This site on the probable bacterial GTP-binding protein EngB posed a problem of mixed chemistry. Its loops and helix ends offered charged side chains, amides and exposed backbone beside a small nonpolar patch, so a nanobody had to satisfy polar groups while finding something to pack against.

Target sequence: MPARFIISAARPEQFPPEGDPEVAFLGRSNVGKSSLLNALVGAEGLGKKGLAFTSSRPGCTQFINFYQVDGGFRFVDLPGYGFAKVPQEKSREWKALIEKYLSDRNALRLCVILLDARRGWMEKDIELRDWLEHNGLPYVVAATKVDKLKSQRERHHSLRALRNGYSGEILECSATTGRGVREIWQAISKIKTKQ

Starting nanobody: QVQLVETGGGLVQAGGSLRLSCAASGNVSRIRAAGWFRQAPGKQRELVAAITSSGRARYADSVKGRFTISRDNTKGSVYLQMNSLKPEDTAVYYCAAKAVSSSNILSTYWGRGTQVTVSS

Residues are numbered sequentially along each chain, without an antibody numbering scheme. All structures and changes in binding were computed, and none was confirmed by measurement.

At the start, binder CDR1 and CDR2 hydrogen-bonded to the target's Leu102–Arg105 stretch and Asn135, while CDR3 lay across target Gly136–Pro138 and Arg109. This design was the first lead.

## Mutant 1

In silico, the affinity of L106Y fell far below that of the current lead. Binder Leu106, in CDR3, had rested against target Arg109 and Pro138, and the mutant could not be docked reliably. The longer, rigid tyrosine probably did not fit that space.

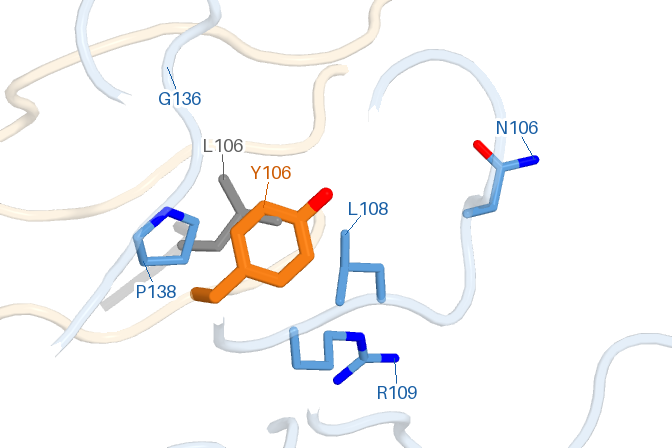
L106Y near target Arg109 and Pro138, with the old side chain gray, the new one orange and target residues blue. These views use one predicted model apiece and draw its polar contacts as dashes; the description keeps to bonds found in a majority of the models.

## Mutant 2

R30K+R32G+T52E was expected to lower affinity sharply. In CDR1, binder Arg30 had leaned on target His134, and Arg32 had hydrogen-bonded to the backbone of target Leu102 and Arg105. Glycine could not replace that reach, and glutamate at CDR2 position 52 risked repelling target Asp104. No trustworthy complex emerged to separate these possibilities.

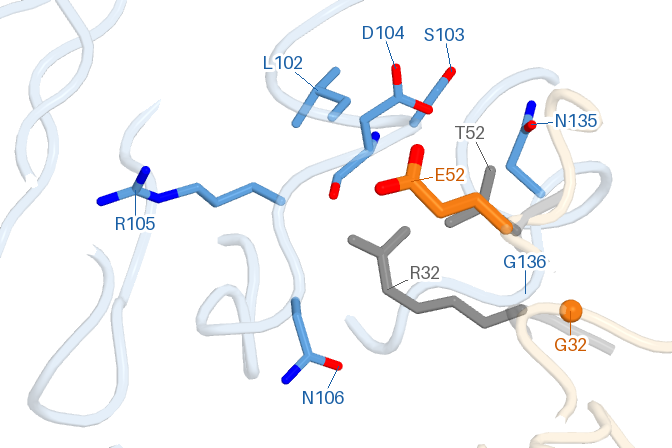
R32G and T52E laid onto the earlier pose, near target Leu102–Asn106 and Asn135.

## Mutant 3

K98L+I105N+L106Y was predicted to be a much weaker binder than the current lead. These CDR3 substitutions removed the lysine that hydrogen-bonded to target Asn106 and made polar a residue that grazed target Lys190. The binding mode became uncertain, which L106Y had already caused alone, so little could be learned about the other two.

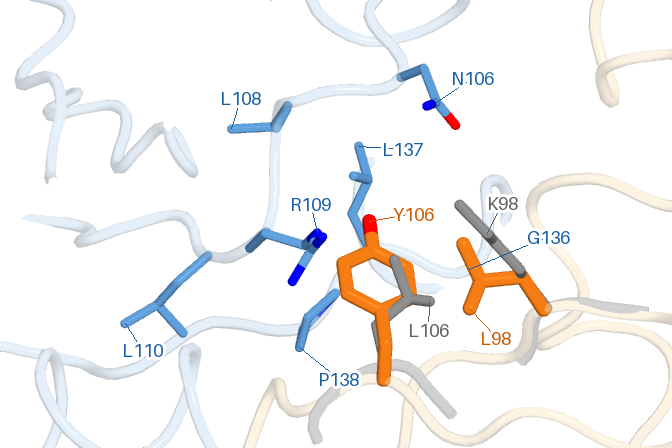
L106Y and K98L laid onto the earlier pose, near target Asn106, Arg109 and Pro138.

## Mutant 4

R32I+T52N+T108H made the nanobody a far looser partner in the model, with no dependable placement. Binder Thr52 and Thr108 had only brushed the target, which left Arg32 the main suspect. Isoleucine might have preserved packing on target Leu137, but its side chain could donate no hydrogen bonds to the target backbone.

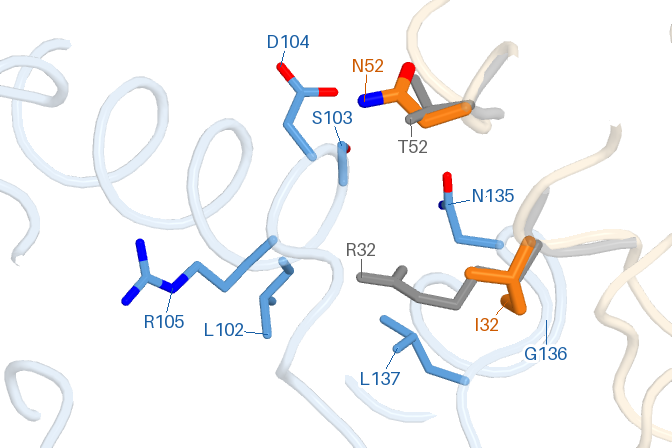
R32I and T52N laid onto the earlier pose, near target Leu102–Arg105 and Leu137.

## Mutant 5

I105L brought a predicted enhancement of binding. In CDR3, binder Ile105 had only grazed target Lys190, whereas leucine settled against both Lys190 and Ile191. Moving the branch one carbon outward apparently let the same nonpolar volume meet this helix better. This mutant became the current lead.

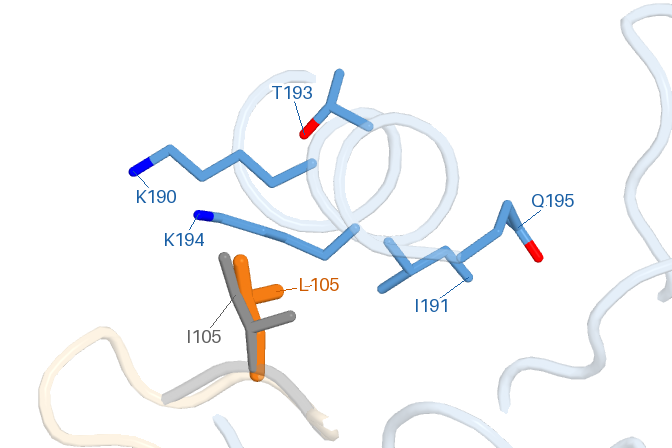
I105L beside target Lys190 and Ile191.

## Mutant 6

V100L was expected to weaken binding severely. Binder Val100, in CDR3, had sat on target Gly136, Leu137 and Pro138, and with leucine no convincing complex formed. The extra carbon may have been hard to accommodate in this arrangement of the loops.

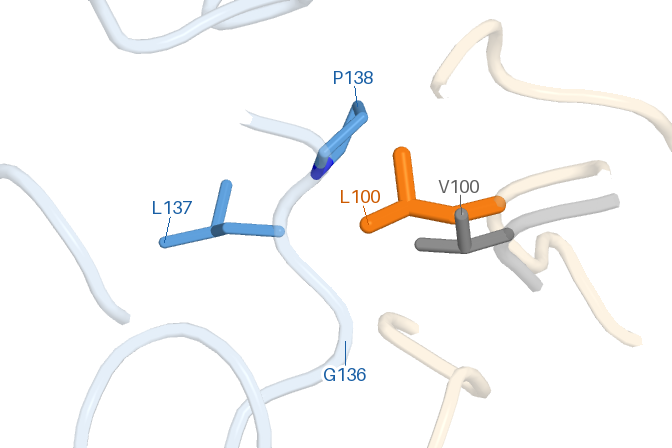
V100L laid onto the earlier pose, against target Gly136–Pro138.

## Mutant 7

In silico, the affinity of A57T was on par with the current lead. Neither residue at this CDR2 position engaged the target consistently. Binder Thr52 lost a hydrogen bond to target Asp104 without evident cost, and the substitution was not kept.

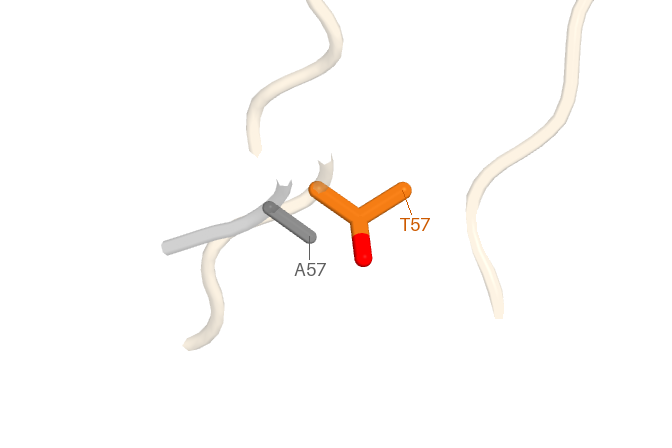
A57T, with no target residue close enough to be drawn.

## Mutant 8

S29H+R30Q+S54Y+R58S was expected to lower affinity greatly. In the lead, binder Ser29 and Arg30 only skimmed the region around target Glu133, and Arg58 skimmed target Asn106. Binder Ser54 hydrogen-bonded to target Asp104, so a bulky ring there was a plausible culprit, but the mutant's placement was too uncertain to tell.

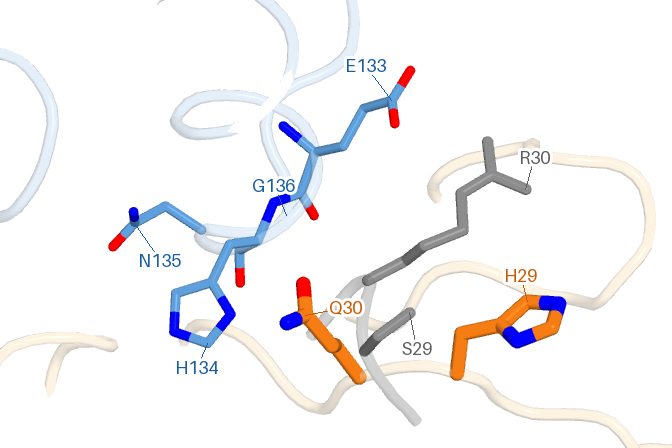
R30Q and S29H laid onto the earlier pose, near target Glu133–Gly136.

## Mutant 9

S53N+R56S+K98L+T108E was predicted to be a stronger binder than the current lead. In CDR2, binder Arg56 had lain against target Asp104, but close to the like charge of target Lys100. Serine removed that pairing and hydrogen-bonded to Asp104. Binder Asn53 bonded to the backbone of target Asn135, where Ser53 had bonded to the side chain.

In CDR3, binder Lys98 had by then no stable contact, and its replacement lightly touched target Arg109, while position 108 stayed clear of the target. Relief of repulsion may have helped, though no substitution was isolated. All four were carried forward.

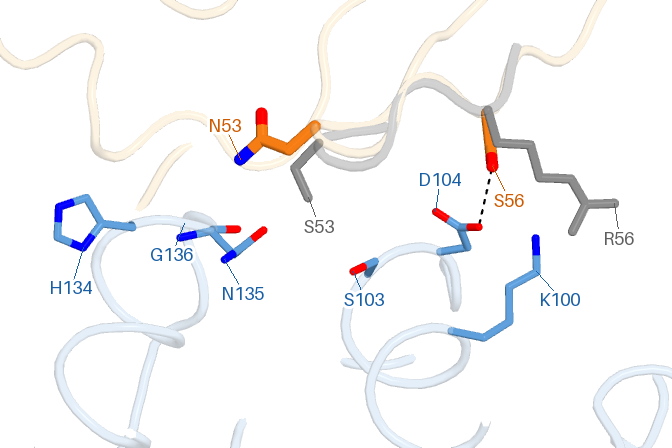
S53N and R56S near target Lys100, Asp104 and Asn135.

## Mutant 10

V100L, made on the new lead, again gave a far looser partner in the model. Valine had still covered target Gly136–Pro138, and leucine again left the complex poorly defined. The intervening substitutions had evidently not helped accommodate it.

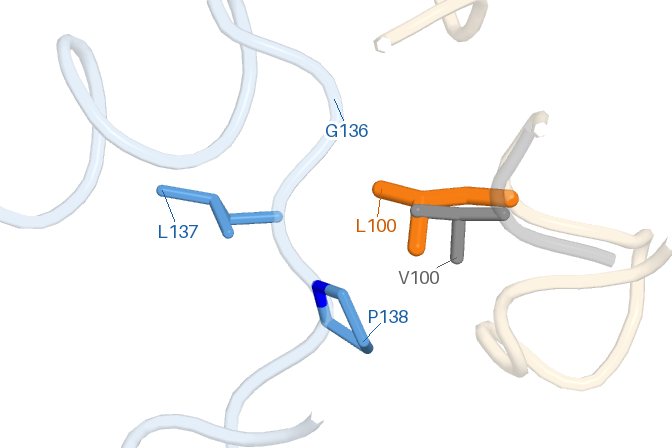
V100L laid onto the earlier pose, over target Gly136, Leu137 and Pro138.

## Mutant 11

A33N+V100L+S101T brought a predicted enhancement of binding. In CDR1, binder Ala33 had made no lasting contact, but asparagine hydrogen-bonded to target Asn106 and the backbone of Asp104. The nanobody shifted, and its Leu100 lay on target Gly136 and Pro138, no longer on Leu137. Binder position 101 remained out of contact.

Binder Arg30 gained a bond to the backbone of target His134 and packing against Asn135 and Gly136. In exchange, binder Arg32 lost its bond to the target Arg105 backbone, Ser56 its bond to target Asp104, and Leu105 its packing on target Lys190. I inferred that the shift accommodated Leu100, perhaps through Asn33, although that substitution was never tested alone. This mutant became the current lead.

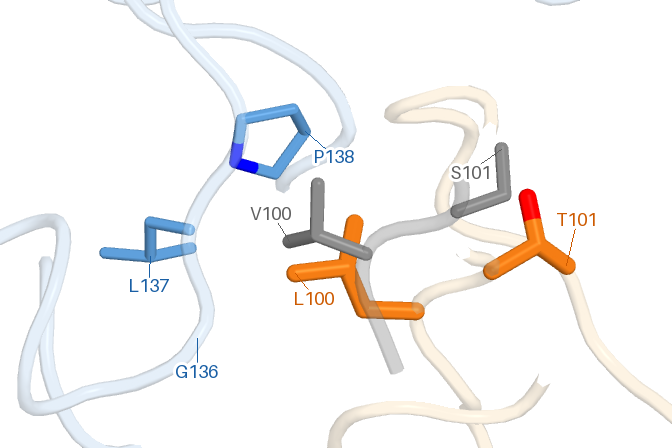
V100L and S101T near target Gly136–Pro138.

## Mutant 12

R30A was expected to weaken binding severely. Alanine could neither reach the backbone of target His134 nor cover Asn135 and Gly136, and no reliable binding mode remained. This single substitution argued that binder Arg30 was an anchor in the shifted pose.

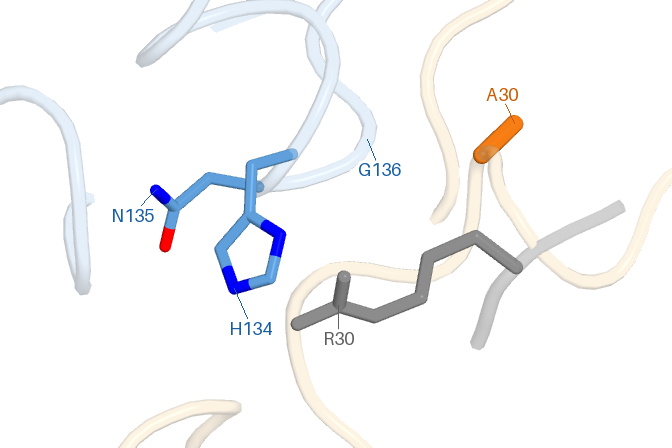
R30A laid onto the earlier pose, near target His134–Gly136.

## Mutant 13

In silico, the affinity of A57T+A99I+S107T matched that of the current lead. Binder positions 57 and 99 stayed out of steady contact, and CDR3 position 107 traded a glancing touch on target Lys194 for similar ones on Arg109 and Gln195. The added bulk apparently buried little, and the lead was unchanged.

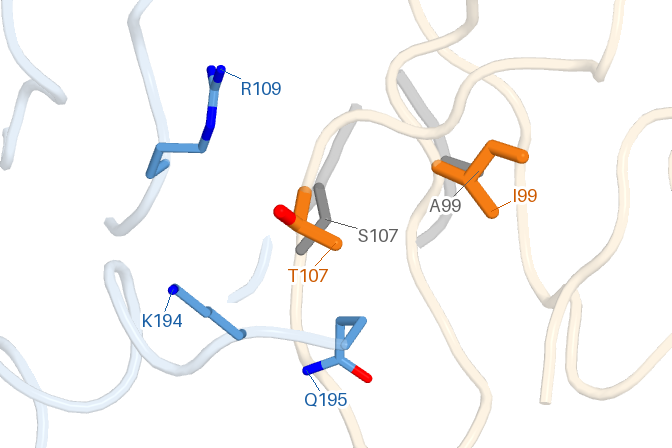
S107T and A99I, with target Arg109, Lys194 and Gln195.

## Mutant 14

N53D+S54G+L106Y+S107A was expected to lower affinity steeply, and it gave no credible complex. Binder Asn53 had hydrogen-bonded to target Ser103 and Asn135, and Ser54 to target Asp104. Aspartate put negative charge near Asp104, and glycine removed the serine hydroxyl. Binder Ser107 had been marginal, but L106Y, damaging alone earlier, again confounded the result.

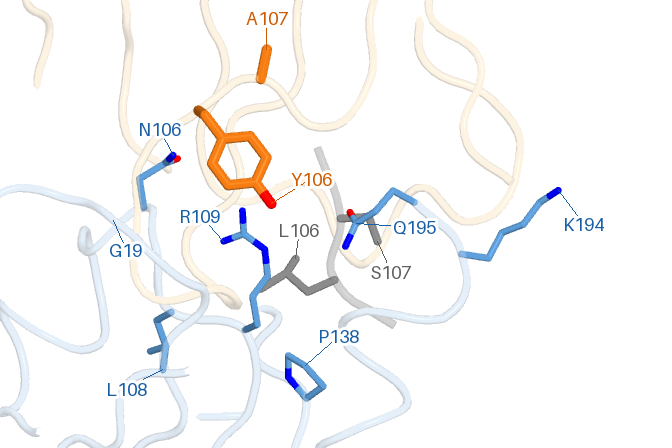
L106Y and S107A laid onto the earlier pose, near target Arg109, Pro138 and Lys194.

## Mutant 15

N53R+L100Y+L106I+S107G was predicted to be a much weaker binder than the current lead. It docked in a shifted pose, with binder Tyr100 bonding to the backbone of target Leu108 and lying against Leu108, Leu137 and Pro138. Binder Arg53 bonded to target Asp104 and Asn135 but not Ser103, Ile106 kept target Arg109 but lost Pro138, and Gly107 made no steady contact.

Binder Arg30 moved its backbone bond from target His134 to Gly136 and left Asn135, while Arg32 came off target Leu137. Binder Ser54 and Ser56 gained bonds to target Lys100. The losses presumably outweighed the gains, but the contacts alone did not explain so large a drop.

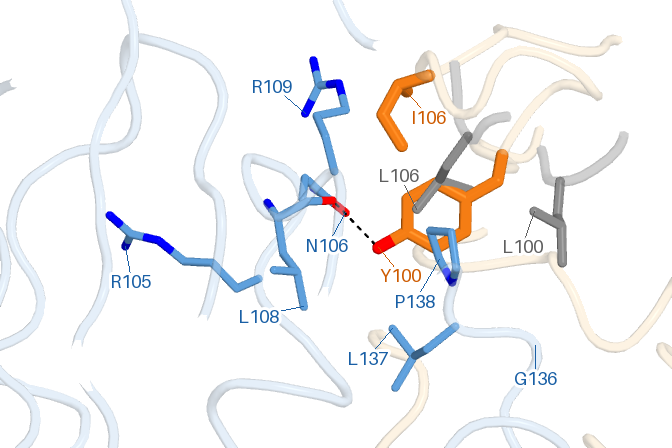
L100Y and L106I near target Leu108, Arg109, Leu137 and Pro138.

## The overall best design

Mutant 11 was the best, predicted to bind far better than the start through a confidently modelled interface. It carried A33N+S53N+R56S+K98L+V100L+S101T+I105L+T108E.

Final nanobody: QVQLVETGGGLVQAGGSLRLSCAASGNVSRIRNAGWFRQAPGKQRELVAAITNSGSARYADSVKGRFTISRDNTKGSVYLQMNSLKPEDTAVYYCAALALTSSNLLSEYWGRGTQVTVSS

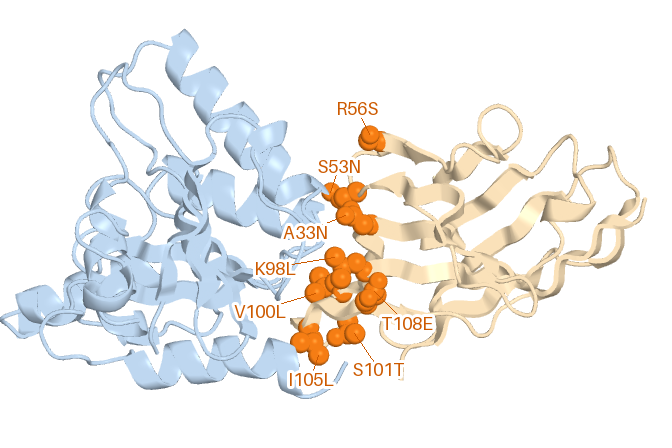
The final complex, with the target pale blue, the binder pale orange and the side chains that differ from the start as orange spheres.

## What the target wanted

The predictions favored long hydrogen-bond donors in CDR1, with binder Arg30 reaching the backbone of target His134 and Arg32 that of Leu102, Ser103 and Asn135. Small, neutral polar side chains at binder Asn33, Thr52, Asn53 and Ser54 suited target Ser103, Asp104, Asn106 and Asn135.

In CDR3 they favored aliphatic packing, with binder Leu98, Leu100 and Leu106 spread over target Asn106, Arg109, Gly136 and Pro138. Leu100 was tolerated only alongside A33N+S101T, and leucine at binder position 105 helped in the earlier pose. They argued against tyrosine at binder position 106 and alanine at 30 and, less directly, against losing Arg32 or placing positive charge beside target Lys100.